# Fitting a minibinder to an abortive phage infection protein

The surface this binder covers is a largely helical patch near the end of the target chain, where tyrosines and other hydrophobic side chains lie beside charged ones. The target is an abortive phage infection protein from Bacillota, and the binder is a helical minibinder of 86 residues.

Target sequence: MYYNNENKNFKNVRKTIMVYDYIMNNYENGDPIFLSDLPGNSRDYLRQEMKKLVDDGKLERLYNGVYYLSYLTILGTKGHISIDKYLDKKYLCINGKVSGYITGLMLANTYGFTTQNPACYEICSNEATTKQRKRKIDGNTIIVYKPVTEVTEKNKSALQFLDLMSTIDKYSEVSGAELSAKIKKFADTEKVDFSLVQKYLPLYPDKVYRNIYNGGLMGELV

Starting binder: SRKEYKEIYDEIFEFWLDNFKLYDVIKKNPDKYSKKDRKKVKKRLQEINELYEELMESERRDRDRGDDDDDDFDRFRRLLRLLRRL

Predicted complex (target, then binder):
Amino acid sequence: MYYNNENKNFKNVRKTIMVYDYIMNNYENGDPIFLSDLPGNSRDYLRQEMKKLVDDGKLERLYNGVYYLSYLTILGTKGHISIDKYLDKKYLCINGKVSGYITGLMLANTYGFTTQNPACYEICSNEATTKQRKRKIDGNTIIVYKPVTEVTEKNKSALQFLDLMSTIDKYSEVSGAELSAKIKKFADTEKVDFSLVQKYLPLYPDKVYRNIYNGGLMGELV
Amino acid sequence: SRKEYKEIYDEIFEFWLDNFKLYDVIKKNPDKYSKKDRKKVKKRLQEINELYEELMESERRDRDRGDDDDDDFDRFRRLLRLLRRL
């Protein structure tokens, strides 16, 4: 009944919290709002309240269970979800834990191996249930890949490095010593653990060995 | 020239790959291979890497000077053959 019964009082407080007031205090414009992250005991109640807020023009519904605040940009145009925040929360850092990484052409472009602009987001995530899935989210094309092993804080950069080496021959606009220098800079910047690279390397196609060799990094694997 | 460098790089790669895969097998089977076996293959991998780096530096110098040194190609092939004997 006293402080030892805080669970009972907490549940009562959660039942009386106005859903919109909670959203306004905890979310910013463009933030994804996942129904599963909202407090409350009744999913049916929360769905009903979210529907009211969408009908009132206070929220936009992206799809079942995912929303964002309705807002206008400083140009007076209709605001959209932040795709980067959506990907981060859904795939890359789930519940505060590293769960995935950026890969593919997007990765190569981000680190300066190519000037080609990616037409889609490519990510590798523990959330993946199939080898590859294409999704379209608020007009953005996302390709989600299943990792060769569970992604963690400790191994993310090693797995990302191996993905880069899987495709660098296809995407790199540089070669020779310049390519080697860029790969070494990536590995240093991302703190790639080459003992983990060596551990996971047999899970990757044989071309990865040659790409690491051509990048001048074979000495890191001993 | 560029063809000669590519051929030597390819020879070094094949030798490296064979030894790297052997090293991995040795590390994963410590009850079947001695520590001496492991050190021997590790040393060979280090020497292959040193040869690769010398070849890359030779290629860089040729590019900067704008000429090829054909004696270097024979030297690298001889060094690689010596490493295969160890």
């Amino acid at each position: 009944m006293y402080y030892n019964n805080e669970n009972k009082n907490f549940k009562n407080v959660r039942k009386t919290i106005m859903v919109y007031d909670y959203i306004m205090n905890n979310y910013e414009n463009g933030d994804p709002i996942f129904l599963s992250d909202l407090p409350g005991n009744s999913r049916d109640y929360l769905r009903q309240e979210m529907k009211k807020l969408v009908d009132d023009g206070k929220l936009e519904r992206l799809y079942n269970g995912v929303y964002y605040l309705s807002y206008l940009t400083i140009l007076g145009t209709k605001g959209h979800i932040s795709i980067d925040k959506y990907l981060d929360k859904k795939y890359l850092c789930i519940n505060g834990k590293v769960s995935g990484y950026i890969t593919g052409l997007m990765l190569a472009n981000t680190y300066g191996f190519t000037t080609q602009n990616p037409a889609c987001y490519e990510i590798c995530s523990n959330e993946a249930t199939t080898k590859q899935r294409k999704r379209k989210i608020d007009g953005n094309t996302i390709i989600v890949y299943k990792p060769v092993t569970e992604v963690t804080e400790k191994n993310k950069s090693a797995l990302q490095f191996l993905d880069l080496m899987s495709t660098i021959d296809k995407y790199s606009e540089v070669s020779g010593a310049e390519l080697s220098a860029k790969i070494k800079k990536f590995a240093d910047t991302e703190k790639v653990d080459f003992s983990l690279v060596q551990k996971y390397l047999p899970l990757y196609p044989d071309k990865v060995y040659r790409n690491i060799y051509n990048g001048g990094l074979m000495g890191e694997l001993v | 020239s560029r063809k000669e460098y590519k051929e030597i790089y390819d020879e070094i790669f094949e030798f490296w790959l064979d030894n790297f895969k052997l090293y991995d097998v040795i590390k994963k089977n410590p009850d079947k291979y001695s520590k001496k076996d492991r050190k021997k293959v590790k040393k060979r991998l280090q020497e292959i890497n040193e040869l690769y780096e010398e070849l890359m530096e030779s290629e860089r110098r040729d590019r900067d000077r704008g000429d090829d040194d054909d004696d270097d190609f024979d030297r690298f092939r001889r060094l690689l053959r010596l490493l295969r004997r160890l």

Each mutant is built from the best design so far, the working design, and compared with it. All structures and binding changes here are computed, with nothing measured in the lab.

## Mutant 1: F13E

In binder helix 1, F13 rests against the target's Y209, R210 and Y213. Does F13E hurt binding?

Prediction: Yes, it hurts.

No reliable bound arrangement emerges, and the edit is dropped. A charged glutamate probably cannot replace a ring between tyrosines, even with an arginine nearby.

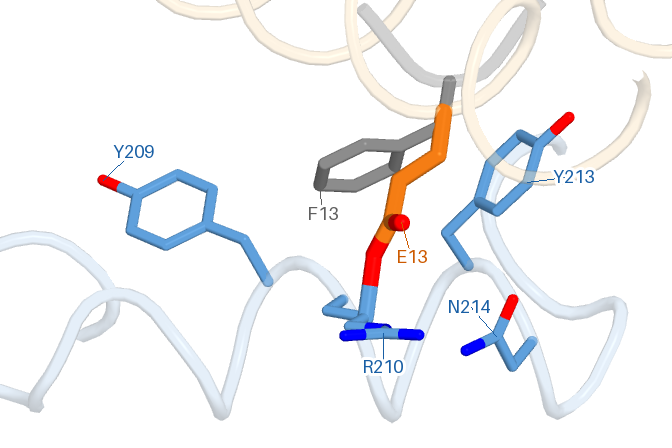
F13E beside target Y209, R210, Y213 and N214, with the old side chain gray, the new one orange and target residues blue. These views use one predicted model apiece and draw its polar contacts as dashes; only those that persist from model to model count as bonds in the text.

## Mutant 2: Y9W

The backbone of Y9, in binder helix 1, hydrogen bonds to target Y213. Is Y9W worse at binding than the working design?

Prediction: No, it is equivalent.

Tryptophan keeps the bond and leans against Y213, while binder K21 meets target Y209. The added contact brings no clear benefit, so Y9 stays.

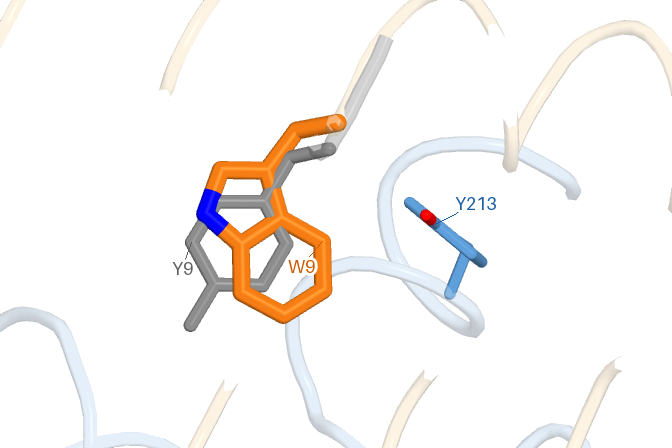
Y9W beside target Y213.

## Mutant 3: L17Y

L17, further along binder helix 1, touches target Y209. Should L17Y count as a downgrade?

Prediction: No, an upgrade.

Tyrosine still touches Y209, and binder N49 gains contact with target G219. An aromatic ring may fit against Y209 better than a branched side chain. L17Y joins the working design.

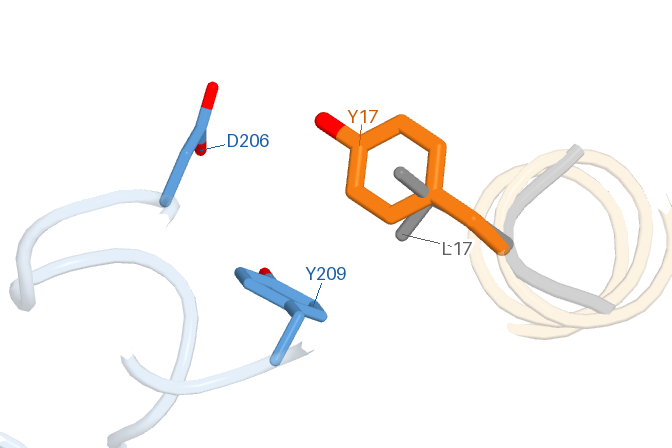
L17Y with target D206 and Y209.

## Mutant 4: F13D

Binder F13 lies against target Y209, R210 and Y213. Does F13D make binding tighter, looser or the same?

Prediction: Much looser.

The binder cannot be placed with confidence, and F13 stays. Aspartate is short and charged, so it likely leaves the tyrosine rings uncovered.

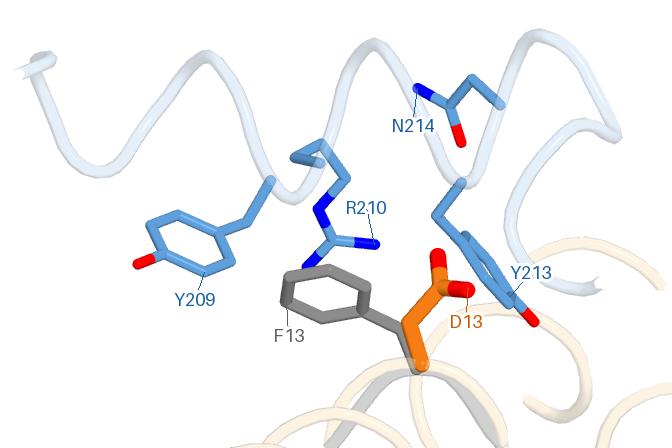
F13D laid onto the earlier design's pose, with target Y209, R210, Y213 and N214.

## Mutant 5: F13L

F13L swaps the same ring, facing target Y209, R210 and Y213, for another hydrophobic side chain. Does it hurt binding?

Prediction: Yes, badly.

Again there is no dependable pose, and the edit is discarded. Hydrophobicity alone seems insufficient, which suggests that the ring's size and flatness matter.

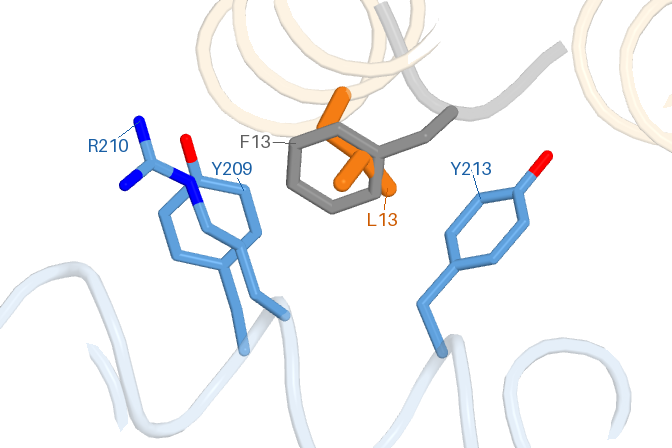
F13L against target Y209, R210 and Y213.

## Mutant 6: D10E

D10 in binder helix 1 forms a salt bridge with target R210. Does D10E bind less well than the working design?

Prediction: No, about equally well.

The longer acid keeps the bridge, and binder Y17 gains a hydrogen bond to target D206. The flexible arginine can probably accommodate either length. D10 stays.

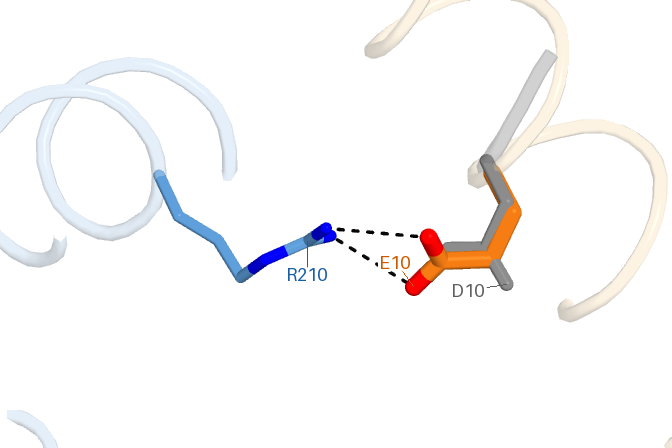
D10E next to target R210.

## Mutant 7: F20Y + Y52H

F20 in binder helix 1 contacts target Q198, L201, Y209 and L221. Y52 in helix 2 touches target Y213, G216 and M218 and hydrogen bonds to the Y213 backbone. Is F20Y + Y52H a step down?

Prediction: No, a step up.

Y20 keeps every partner except Q198, while H52 retains only packing against Y213 and M218. Binder F13 loses its backbone bond to Y213, and binder N49 leaves target G219. These losses do not explain the gain, and neither edit can be credited alone. Both carry forward.

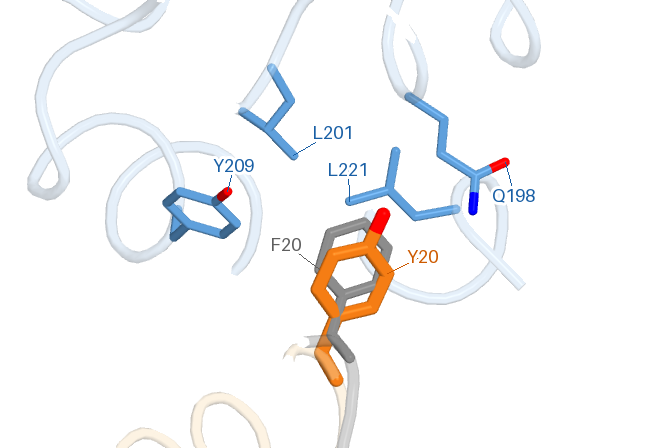
F20Y among target Q198, L201, Y209 and L221.

## Mutant 8: F13Y + E54A

Binder F13 still sits against target Y209, R210 and Y213, while E54 in helix 2 has no lasting target contact. What is the verdict on F13Y + E54A: tighter, looser or the same?

Prediction: Tighter.

Y13 preserves the packing, hydrogen bonds to the R210 backbone and bonds to Y213 through its own backbone. Binder Y17 now touches and hydrogen bonds to target D206. A54 stays off the interface, making tyrosine the likelier contributor, though this pair cannot establish that. Both edits are kept.

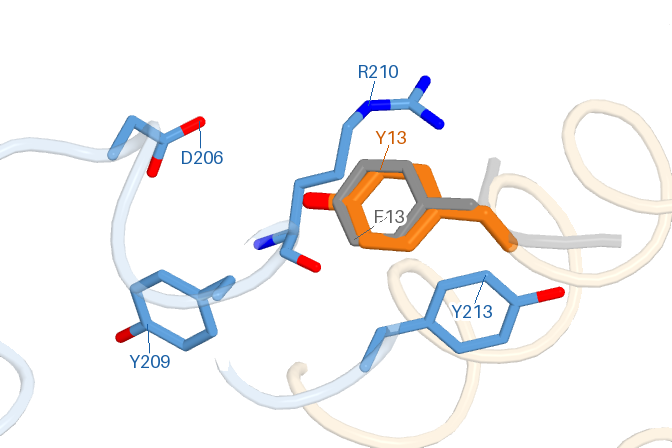
F13Y with target D206, Y209, R210 and Y213.

## Mutant 9: E7K + Y13F

E7 in binder helix 1 has no steady target partner, whereas Y13 packs against and hydrogen bonds to target R210 and Y213. Does E7K + Y13F hurt binding?

Prediction: Yes, it does.

F13 keeps the packing but loses the hydrogen bonds, and binder Y17 stops packing against target D206. The missing hydroxyl is a plausible cause, although K7 could have a charge effect without touching the target. Neither edit is kept.

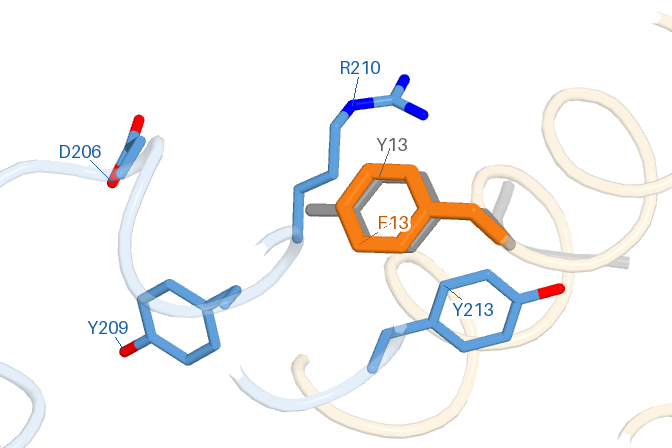
Y13F near target D206, Y209, R210 and Y213.

## Mutant 10: Y23M

Y23 in binder helix 1 rests on V222, the target's last residue. Is Y23M a poorer binder than the working design?

Prediction: Yes, it is poorer.

Methionine makes no steady target contact. Binder L45 also leaves V222, K27 loses its hydrogen bond to target Q198, and Y17 loses its packing against target D206. The ring may brace this edge of the interface. Y23 stays.

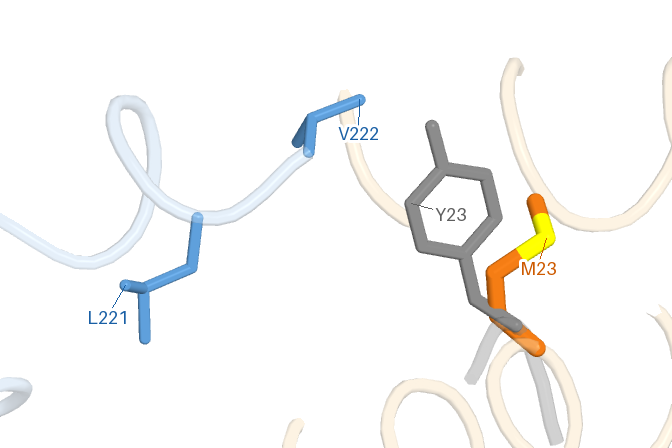
Y23M beside target L221 and V222.

## Mutant 11: Y23L + L45R

Binder Y23 and L45 meet target V222 from helices 1 and 2, respectively. Should Y23L + L45R be considered a downgrade?

Prediction: Yes, a large one.

L23 loses contact, and R45 only grazes target L221 and V222. Binder K42 also leaves V222, while the K27 bond to target Q198 and the Y17 packing against target D206 disappear. Together, the smaller side chain and new charge probably disrupt the valine's hydrophobic surroundings. Both are dropped.

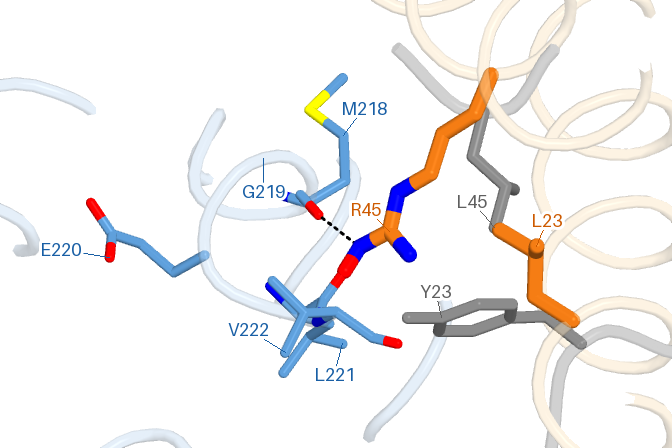
Y23L + L45R with target M218, G219, E220, L221 and V222.

## Mutant 12: Y13F

Binder Y13 covers target Y209, R210 and Y213, and this time its hydroxyl is the only thing removed. Is Y13F tighter, looser or the same?

Prediction: Looser.

The ring contacts survive, but this position's hydrogen bonds vanish, as does binder Y17's packing against target D206. Because A54 remains, this isolates a benefit of tyrosine, probably from its hydroxyl anchoring the ring to the R210 backbone. Y13 stays.

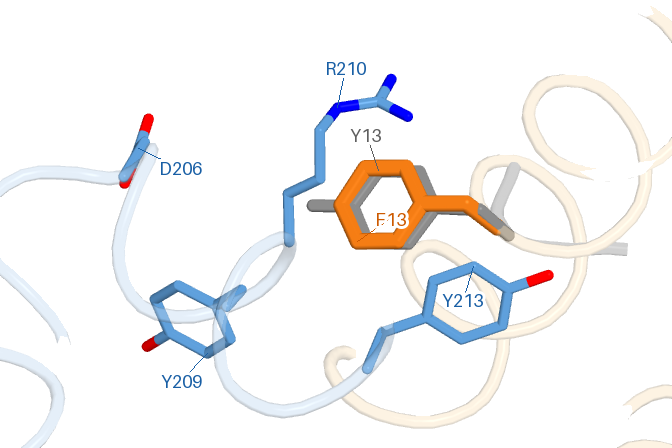
Y13F alongside target D206, Y209, R210 and Y213.

## Mutant 13: I12M

I12 in binder helix 1 leans on target Y213. Does I12M harm binding?

Prediction: No, it helps.

Methionine keeps that contact, binder H52 gains a hydrogen bond to the Y213 backbone, and binder M56 reaches target A177. A flexible, unbranched side chain may let helix 2 settle closer. I12M enters the working design.

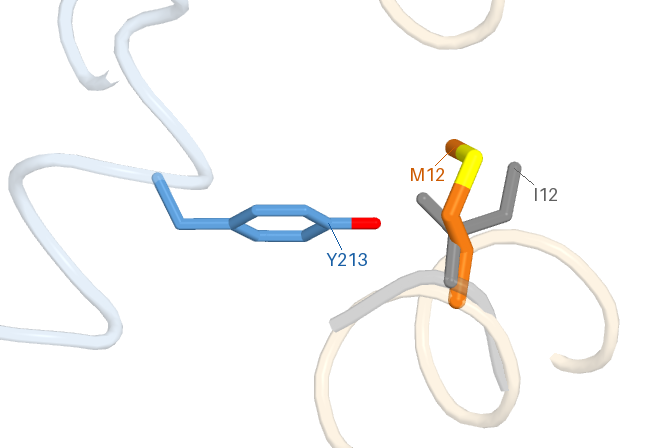
I12M against target Y213.

## Mutant 14: D18K

D18 in binder helix 1 makes no persistent target contact. Is D18K worse at binding than the working design?

Prediction: No, it is comparable.

Lysine finds no partner either, which likely explains why reversing the charge matters so little. D18 stays.

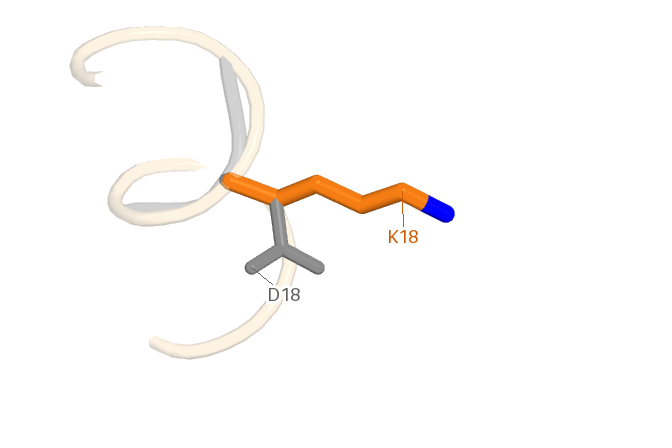
D18K, with no target residue close enough to draw.

## Mutant 15: D24Q + L79I

Neither D24 in binder helix 1 nor L79 in helix 3 steadily touches the target. Is D24Q + L79I a downgrade?

Prediction: Yes, a downgrade.

Q24 hydrogen bonds to target Q198, and I79 remains out of contact. However, binder Y17 loses its hold on target D206, and M56 leaves target A177. These losses may outweigh the new bond, and either edit could be responsible. Both are discarded.

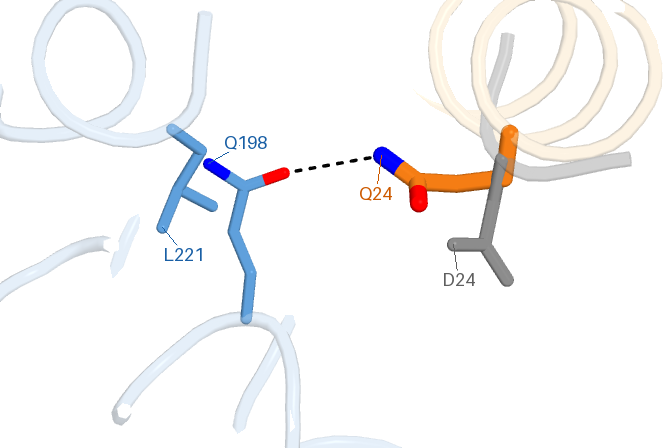
D24Q near target Q198 and L221.

## Mutant 16: Y17F + D24Q

Binder Y17 lies against target D206 and Y209 and hydrogen bonds to D206, while D24 has no regular partner. Does Y17F + D24Q leave binding tighter, looser or unchanged?

Prediction: Far looser.

F17 keeps only Y209, and Q24 just brushes target Q198 and L221. Binder M12, W16 and Y20 lose contact with target Y213, Y209 and L201, respectively. Removing the hydroxyl may unseat helix 1, though D24Q could share the blame. Neither carries forward.

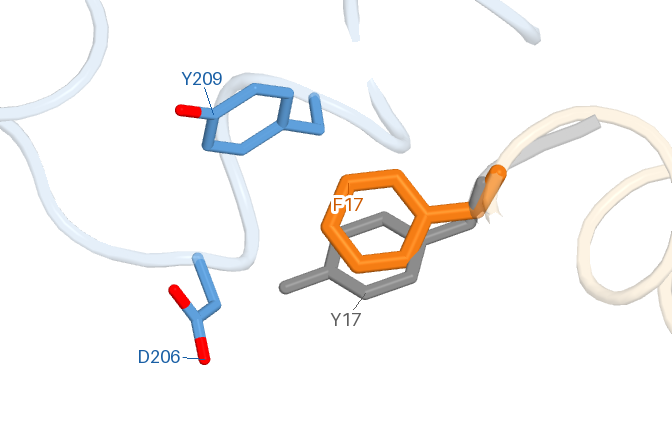
Y17F with target D206 and Y209.

## Mutant 17: K21L + Y23E

In binder helix 1, K21 touches and hydrogen bonds to target Y209, and Y23 covers target V222. Does K21L + Y23E hurt binding?

Prediction: Yes, severely.

With no trustworthy pose, the new contacts are unknown. Leucine's side chain cannot hydrogen bond, and glutamate is an unlikely partner for valine, so either could contribute. Both are dropped.

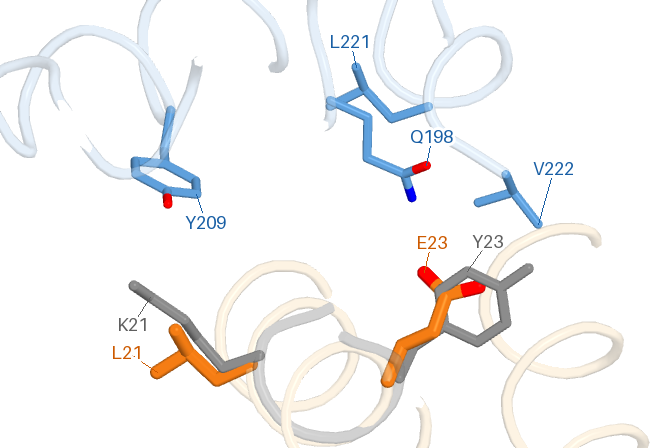
K21L + Y23E laid onto the earlier design's pose, with target Q198, Y209, L221 and V222.

## What this target wants

The best design is mutant 13, carrying I12M + F13Y + L17Y + F20Y + Y52H + E54A. It is predicted to bind far better than the start, with a confidently modelled interface.

Final binder: SRKEYKEIYDEMYEFWYDNYKLYDVIKKNPDKYSKKDRKKVKKRLQEINELHEALMESERRDRDRGDDDDDDFDRFRRLLRLLRRL

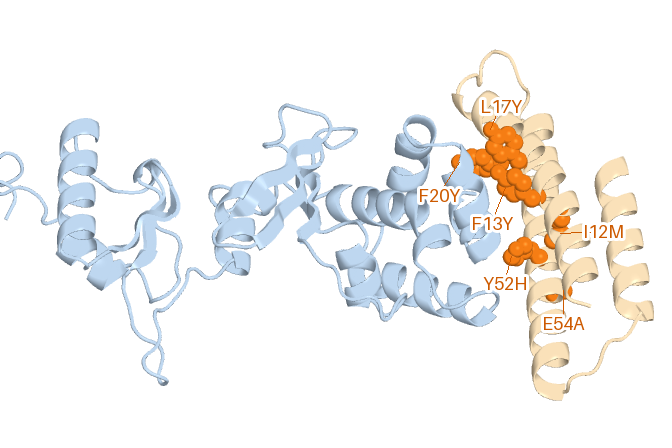
The final complex, with the target pale blue, the binder pale orange and side chains that differ from the start as orange spheres.

The predictions favor an aromatic face on binder helix 1, covering target Y209 and Y213. Tyrosine does best of the residues tried at positions 13 and 17, where it combines ring packing with hydrogen bonds to the target's R210 backbone and to D206. Position 12 prefers methionine to isoleucine, and either acid at position 10 pairs with R210.

Binder W16, Y20 and H52 extend the cover across target L201, M218 and L221, although W16 is never varied and the other two are supported only as a pair. At the edge, the predictions favor keeping binder Y23 and L45 around target V222.

The edits to avoid are acids or leucine at position 13, loss of that position's hydroxyl, and loss of the ring at 23. Paired edits also caution, less directly, against Y17F, K21L, D24Q and L45R. Finally, an added contact does not always improve predicted binding, so judge each edit across the whole interface.